# Mutating a minibinder against an Acinetobacter DUF3168 domain-containing protein

Target sequence: MAISPIYKTLQQDPILLTLLGDRIFPNKAPLGTNTPYLVWQGLGSDPANNLDCSSKSENSSVQFVVWHKDIRKAEEIRLAASKVLEAAGFYYLGEHPDNEDEEAKLHGRGWDMNWWSQR

Starting binder sequence: SEEEEFARLLVIWFMRQGGSASFEEVYNPVLKIAEYEGVSWIEIAEKFLEFLKEKDPKAYNELKEKFEKRIALN

Predicted complex (target, then binder):
Amino acid sequence: MAISPIYKTLQQDPILLTLLGDRIFPNKAPLGTNTPYLVWQGLGSDPANNLDCSSKSENSSVQFVVWHKDIRKAEEIRLAASKVLEAAGFYYLGEHPDNEDEEAKLHGRGWDMNWWSQR
Amino acid sequence: SEEEEFARLLVIWFMRQGGSASFEEVYNPVLKIAEYEGVSWIEIAEKFLEFLKEKDPKAYNELKEKFEKRIALN
Repeated sequence: MAISPIYKTLQQDPILLTLLGDRIFPNKAPLGTNTPYLVWQGLGSDPANNLDCSSKSENSSVQFVVWHKDIRKAEEIRLAASKVLEAAGFYYLGEHPDNEDEEAKLHGRGWDMNWWSQR
Repeated sequence: SEEEEFARLLVIWFMRQGGSASFEEVYNPVLKIAEYEGVSWIEIAEKFLEFLKEKDPKAYNELKEKFEKRIALN
């Protein structure tokens, strides 16, 4: 997957590794996963400006959500993760409205980023 | 405890650095994690040293004095 570096990038940071462990999942976390955990999902990729026939770059959009029982802690992890990803070359696009899982009593803090890759 | 779990994961991170991590690269995360979680940074540091001693006694000896100095300044 063109965005496979997400797991490795986040785990290279000592704060994020310590807070999330290996709980960084594509698409969906397994049932019963302990919080906090982070889920990411690719939203598709587009060729750079379809008018540049010589370019092999792609823009990939990725959605992230941090789930936690404590919304303030979820927000702190969101901010830390977005900065680590920015340092690795991702571009911050914006945050989502607050998400809640009423049944699991969890708060989700989500945001979008994009990333340029070579085909 | 929470502090033990954080310390174990931080040792894993430290070992992955292959000897390139400075004291500050461990100490600053210890402080930040303690702030985030509202727990004792001293307990995280003590558990980190305890677990590091088991995994890498040489690194433990190099870092122990520096952590003890910072604890004494607290």

All structures described here, and all gains, losses and neutral effects, were computed rather than measured.

## Round 1: W13Y

W13Y was predicted to impair binding, so the starting design remained the template, the best design so far. On binder helix 1, W13 had rested against target P14 and L17 and hydrogen-bonded to the backbone of target Q12. The tyrosine variant could not be placed reliably. A phenol probably could not match both the indole's broad face and the position of its hydrogen-bond donor.

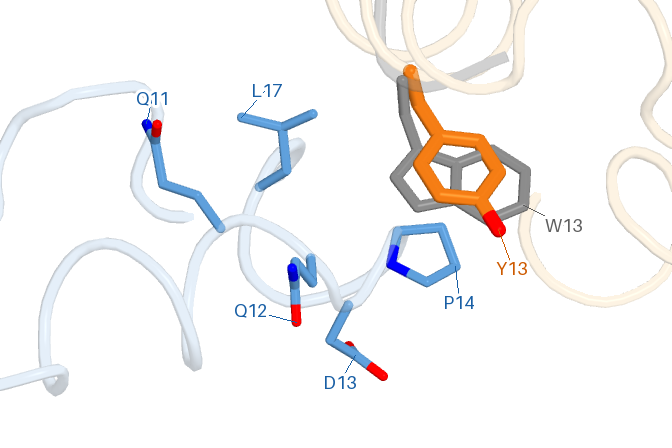
W13Y near target Q11, Q12, D13, P14 and L17, with the old side chain gray, the new one orange and target residues blue. These views use one predicted model apiece and draw its polar contacts as dashes; the discussion ignores those that don't recur across predictions.

## Round 2: R16Y, E25G and E37D

Together, R16Y, E25G and E37D were predicted to impair binding severely and were discarded. Binder R16 had grazed target Q11 and L17, while binder E25 had no consistent partner. On binder helix 2, E37 had touched target L19 and formed a salt bridge with target K73. The shorter aspartate may have lacked that reach, but the variant's placement was uncertain and no single mutation could be blamed.

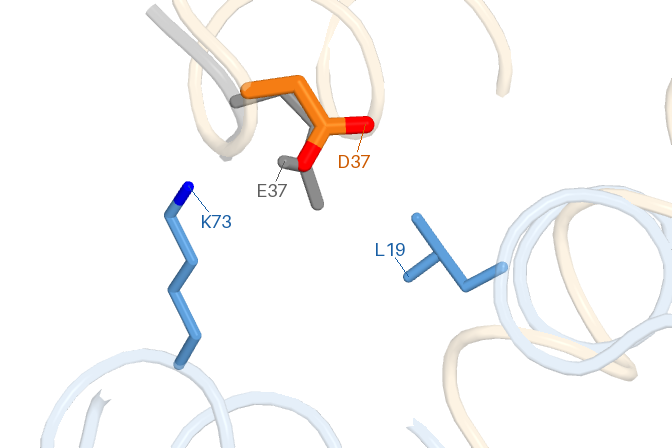
E37D beside target L19 and K73, with the variant overlaid on the template's pose.

## Round 3: I33V

I33V was predicted to improve binding and entered the template. On binder helix 2, valine kept isoleucine's contacts with target I15 and T18 and added L19. Binder P29 also reached target I15, and binder E37 gained a hydrogen bond to target H68. Trimming one carbon may have let the helix settle closer to this largely nonpolar patch.

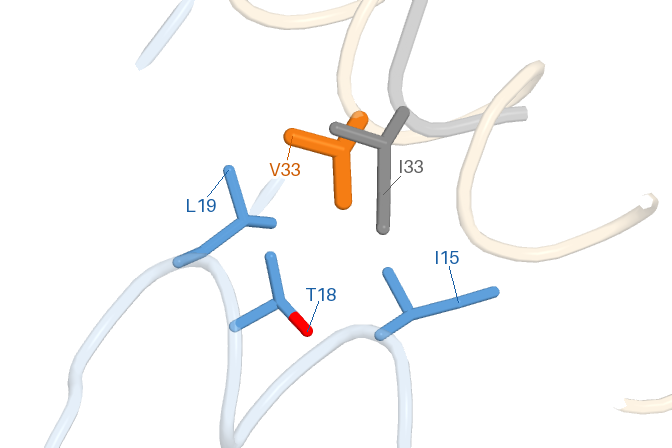
I33V among target I15, T18 and L19.

## Round 4: K32E

The charge reversal K32E was predicted to impair binding sharply and was dropped. On binder helix 2, both lysine and glutamate lay against target I15, so the contacts did not explain the loss. Less favorable electrostatics were one possibility.

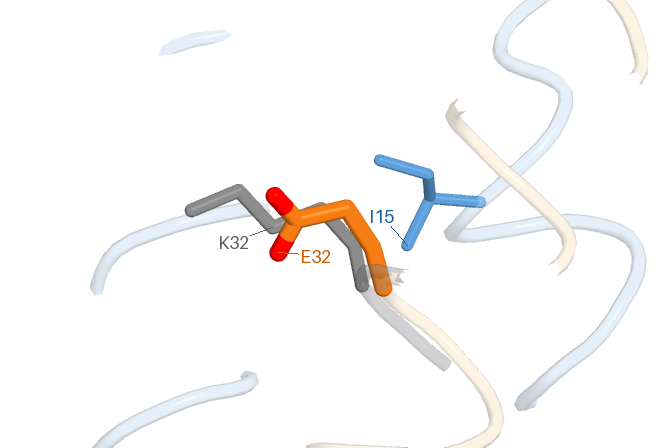
K32E next to target I15.

## Round 5: F6L

F6L was predicted to impair binding, leaving the template unchanged. Both side chains met target T18 from binder helix 1, but binder E37 lost its hydrogen bond to target H68. The cost may therefore have been indirect.

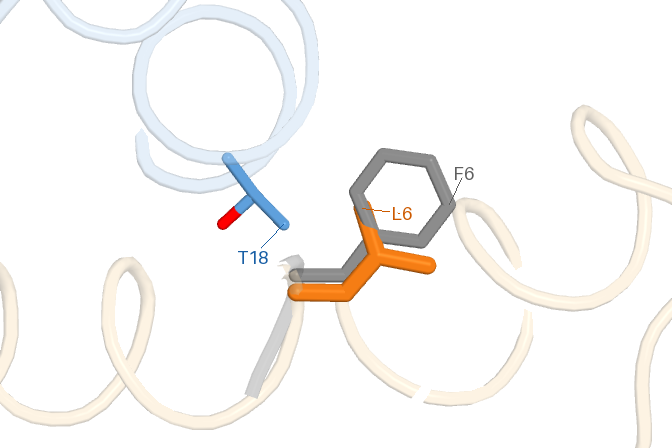
F6L beside target T18.

## Round 6: L9K, V33I and E46K

Combining L9K, V33I and E46K was predicted to impair binding greatly, and none was kept. At binder position 9, lysine retained leucine's contacts with target T18 and G21 but brought a positive charge near target R23, suggesting repulsion. Restoring binder I33 removed that position's contact with target L19, while position 46, on binder helix 3, stayed disengaged.

The binder also shifted: its P29 left target I15, its Y36 left target L19, and its E37 lost the bond to target H68. Undoing the favorable I33V plausibly explained part of the loss.

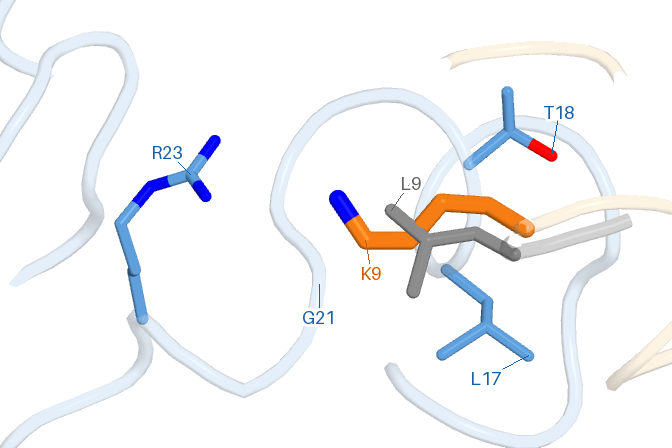
L9K near target L17, T18, G21 and R23.

## Round 7: L10V

L10V was predicted to impair binding heavily and was set aside. Binder L10 had only brushed target P14 and T18, yet the variant had no dependable binding orientation. Such light contact explained little, although beta-branched valine may have suited helix 1 or the binder's core less well.

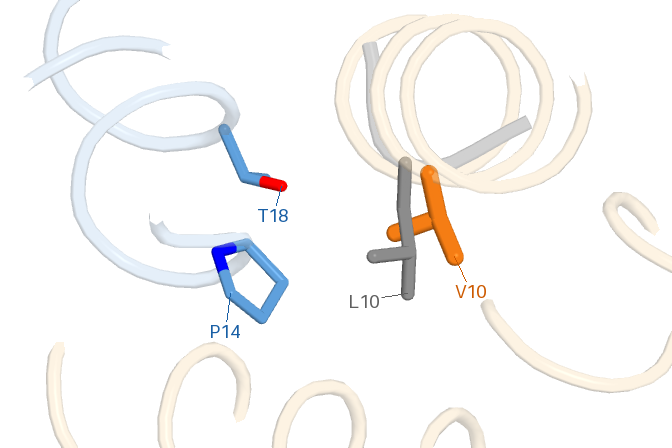
L10V near target P14 and T18.

## Round 8: F6L, Y36M and R70K

As a set, F6L, Y36M and R70K were predicted to improve binding, and all joined the template. On binder helix 2, M36 kept tyrosine's contacts with target L19 and E76 and exchanged target I15 for I77. Binder L6 still met target T18, and position 70, on binder helix 4, had no stable target contact before or after.

The gain came even though binder E37 lost its hydrogen bond to target H68 and salt bridge to target K73. Since F6L alone had been unfavorable, a better fit by flexible methionine was a plausible cause, but Y36M was never isolated.

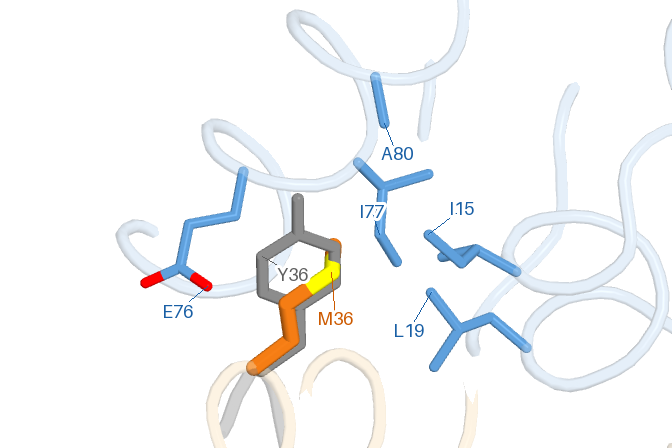
Y36M among target I15, L19, E76, I77 and A80.

## Round 9: E35K

E35K left predicted binding essentially unchanged and was not adopted. Neither side chain engaged the target steadily from this site on binder helix 2, which probably explained why it tolerated charge reversal when position 32 had not.

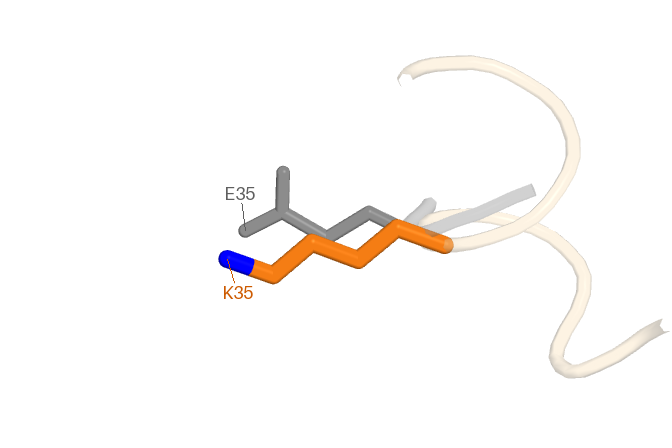
E35K, with no target residue close enough to draw.

## Round 10: R16T

R16T was predicted to impair binding strongly, so arginine stayed. In this template, R16 on binder helix 1 hydrogen-bonded to target Q11. Threonine made no lasting contact, presumably because it was too short to span the gap.

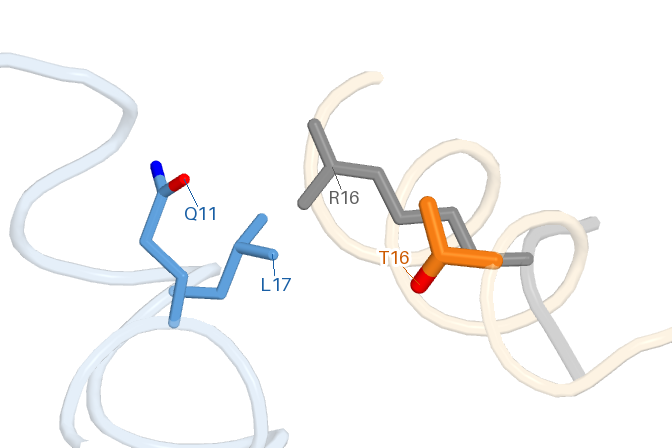
R16T near target Q11 and L17.

## Round 11: L6H

With L6H, predicted binding stayed about the same, and the template kept leucine. Histidine preserved the contact with target T18 and added a hydrogen bond to its backbone. The cost of removing water from a polar ring may have offset the new bond.

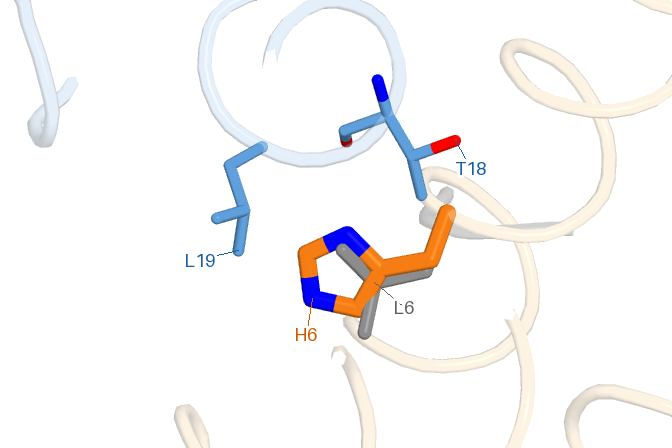
L6H beside target T18 and L19.

## Round 12: L9N

L9N was predicted to improve binding and was carried forward. On binder helix 1, asparagine gave up leucine's contact with target G21 but stayed against target T18 and hydrogen-bonded to its backbone. Binder E5 gained a salt bridge with target R23, and binder E37 recovered its bond to target H68. A short amide apparently suited this accessible stretch of backbone better than a hydrocarbon did.

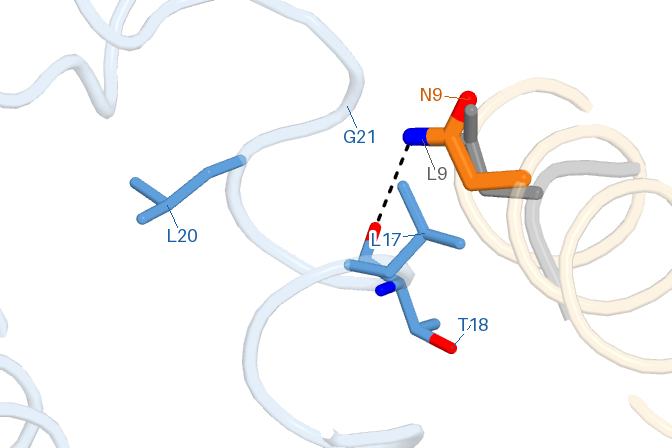
L9N near target L17, T18, L20 and G21.

## Round 13: L6P, R16T and E37Q

L6P, R16T and E37Q were jointly predicted to impair binding severely and were rejected. Binder L6 had by now contacted target T18 and L19, whereas proline only skimmed T18 and may have distorted helix 1. Binder Q37 kept the contact with target L19 and a backbone hydrogen bond to target K73, but lost the bond to target H68. R16T again removed the bond to target Q11 and, given round 10, could have explained much of the loss.

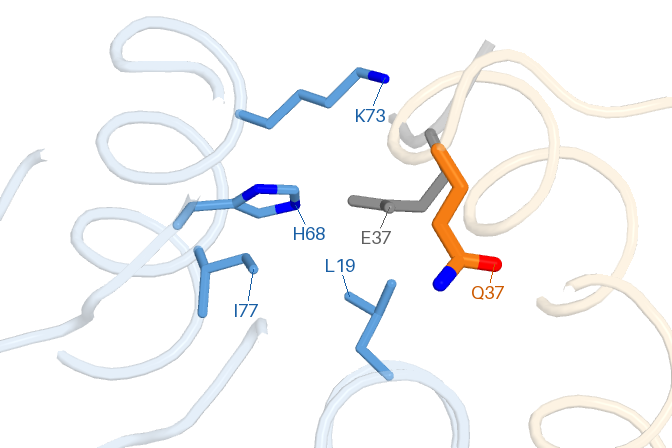
E37Q among target L19, H68, K73 and I77.

## Round 14: V33T

V33T had no appreciable effect on predicted binding, so valine remained. Threonine met the same target residues, I15, T18 and L19. Because the two side chains have similar shapes, the result suggested that size mattered more here than strict hydrophobicity.

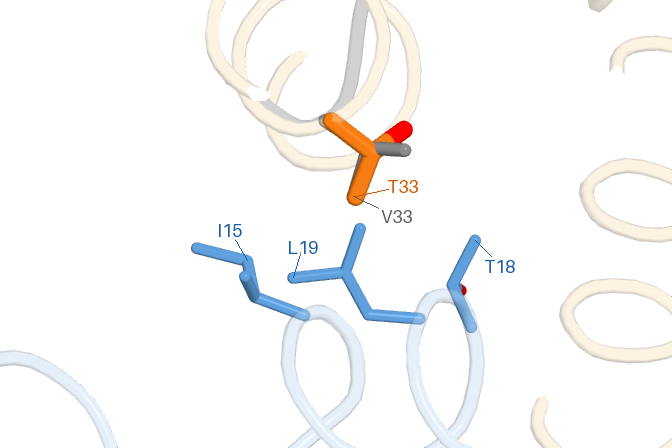
V33T among target I15, T18 and L19.

## Round 15: L6F

The reversion L6F was predicted to be neutral and was not retained. Like leucine, phenylalanine lay against target T18 and L19, while binder E37 added nonpolar or close-range packing with target H68. Phenylalanine's advantage in round 5 thus appeared to depend on the surrounding sequence.

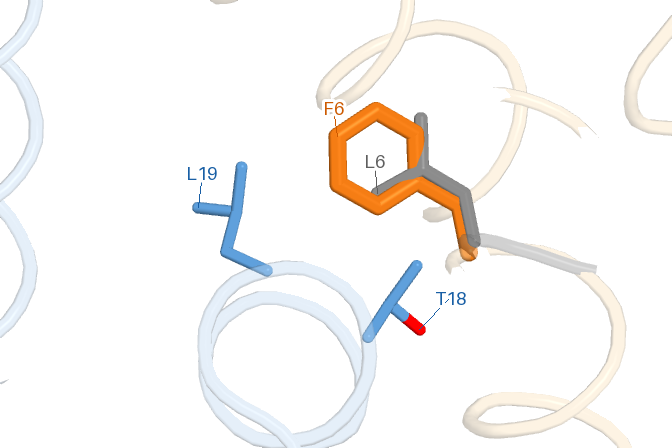
L6F beside target T18 and L19.

## Round 16: N9K

N9K was predicted to impair binding greatly, and asparagine stayed. Lysine touched target T18 and G21 but lacked the hydrogen bond to the T18 backbone. Binder E5 lost its salt bridge to target R23, binder L6 its contact with target L19, and binder E37 its bond to target H68. As round 6 had hinted, a long, positive side chain seemed to fit poorly here.

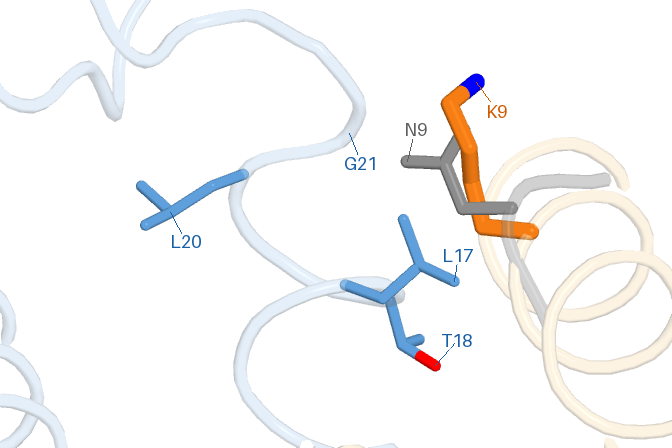
N9K near target L17, T18, L20 and G21.

## Round 17: L6E, K32I and E37W

Introducing L6E, K32I and E37W was predicted to impair binding drastically, and the template stood. The mutations put a charge where binder L6 had met target T18 and L19, removed one beside target I15, and replaced the glutamate bonded to target H68 with a bulky ring. Any could have contributed, since the variant could not be positioned with confidence.

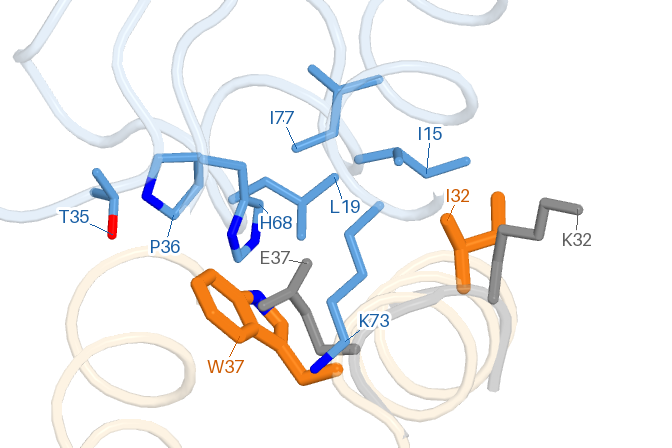
E37W and K32I overlaid on the template's pose, with target I15, L19, T35, P36, H68, K73 and I77.

## Round 18: W13V

W13V was predicted to impair binding sharply and was discarded. Valine still touched target P14 and L17, but its side chain could not hydrogen-bond to the target Q12 backbone. Binder R16 gained contact with target L17, while binder P29 lost target P14. Alongside W13Y, this suggested that both the indole's size and its bonding geometry mattered.

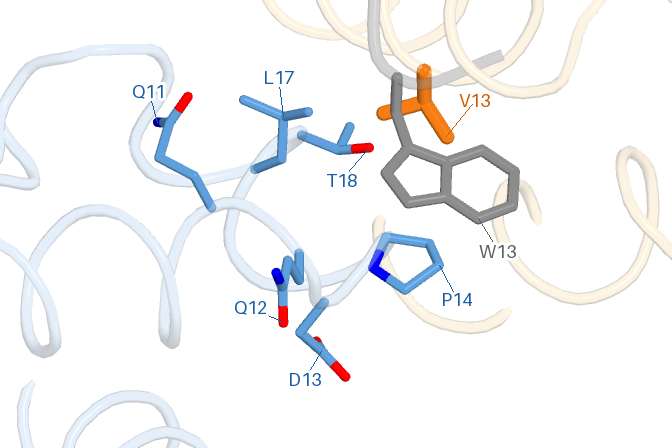
W13V near target Q11, Q12, D13, P14, L17 and T18.

## The design with F6L, L9N, I33V, Y36M and R70K

The template from round 12 was the best overall. It had a confidently modelled interface and was predicted to bind far better than the starting design.

Final binder sequence: SEEEELARNLVIWFMRQGGSASFEEVYNPVLKVAEMEGVSWIEIAEKFLEFLKEKDPKAYNELKEKFEKKIALN

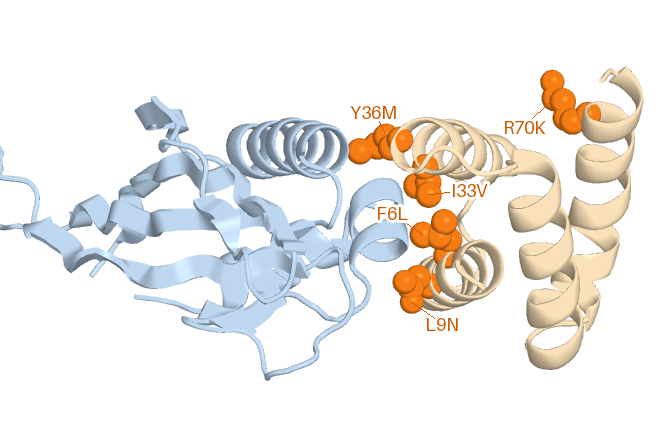
The final complex, with the target pale blue, the binder pale orange and side chains that differ from the start as orange spheres.

## What the predictions favored

The predictions favored two binder helices covering target P14, I15, L17, T18 and L19, with polar bonds around that patch. On binder helix 1, they preferred tryptophan at 13, asparagine at 9 for the target T18 backbone, and arginine at 16 to reach target Q11. Binder E5 paired with target R23, and binder position 6 accepted leucine, histidine or phenylalanine in later templates.

On binder helix 2, they favored a small branched residue at 33, valine or threonine, with P29 and K32 against target I15. The best design also placed binder M36 against target L19, E76 and I77, and binder E37 by target H68 and K73, although neither position was varied alone.

Changes to avoid in the binder, by these predictions, were lysine at 9, valine at 10, smaller residues at 13, threonine at 16 and glutamate at 32.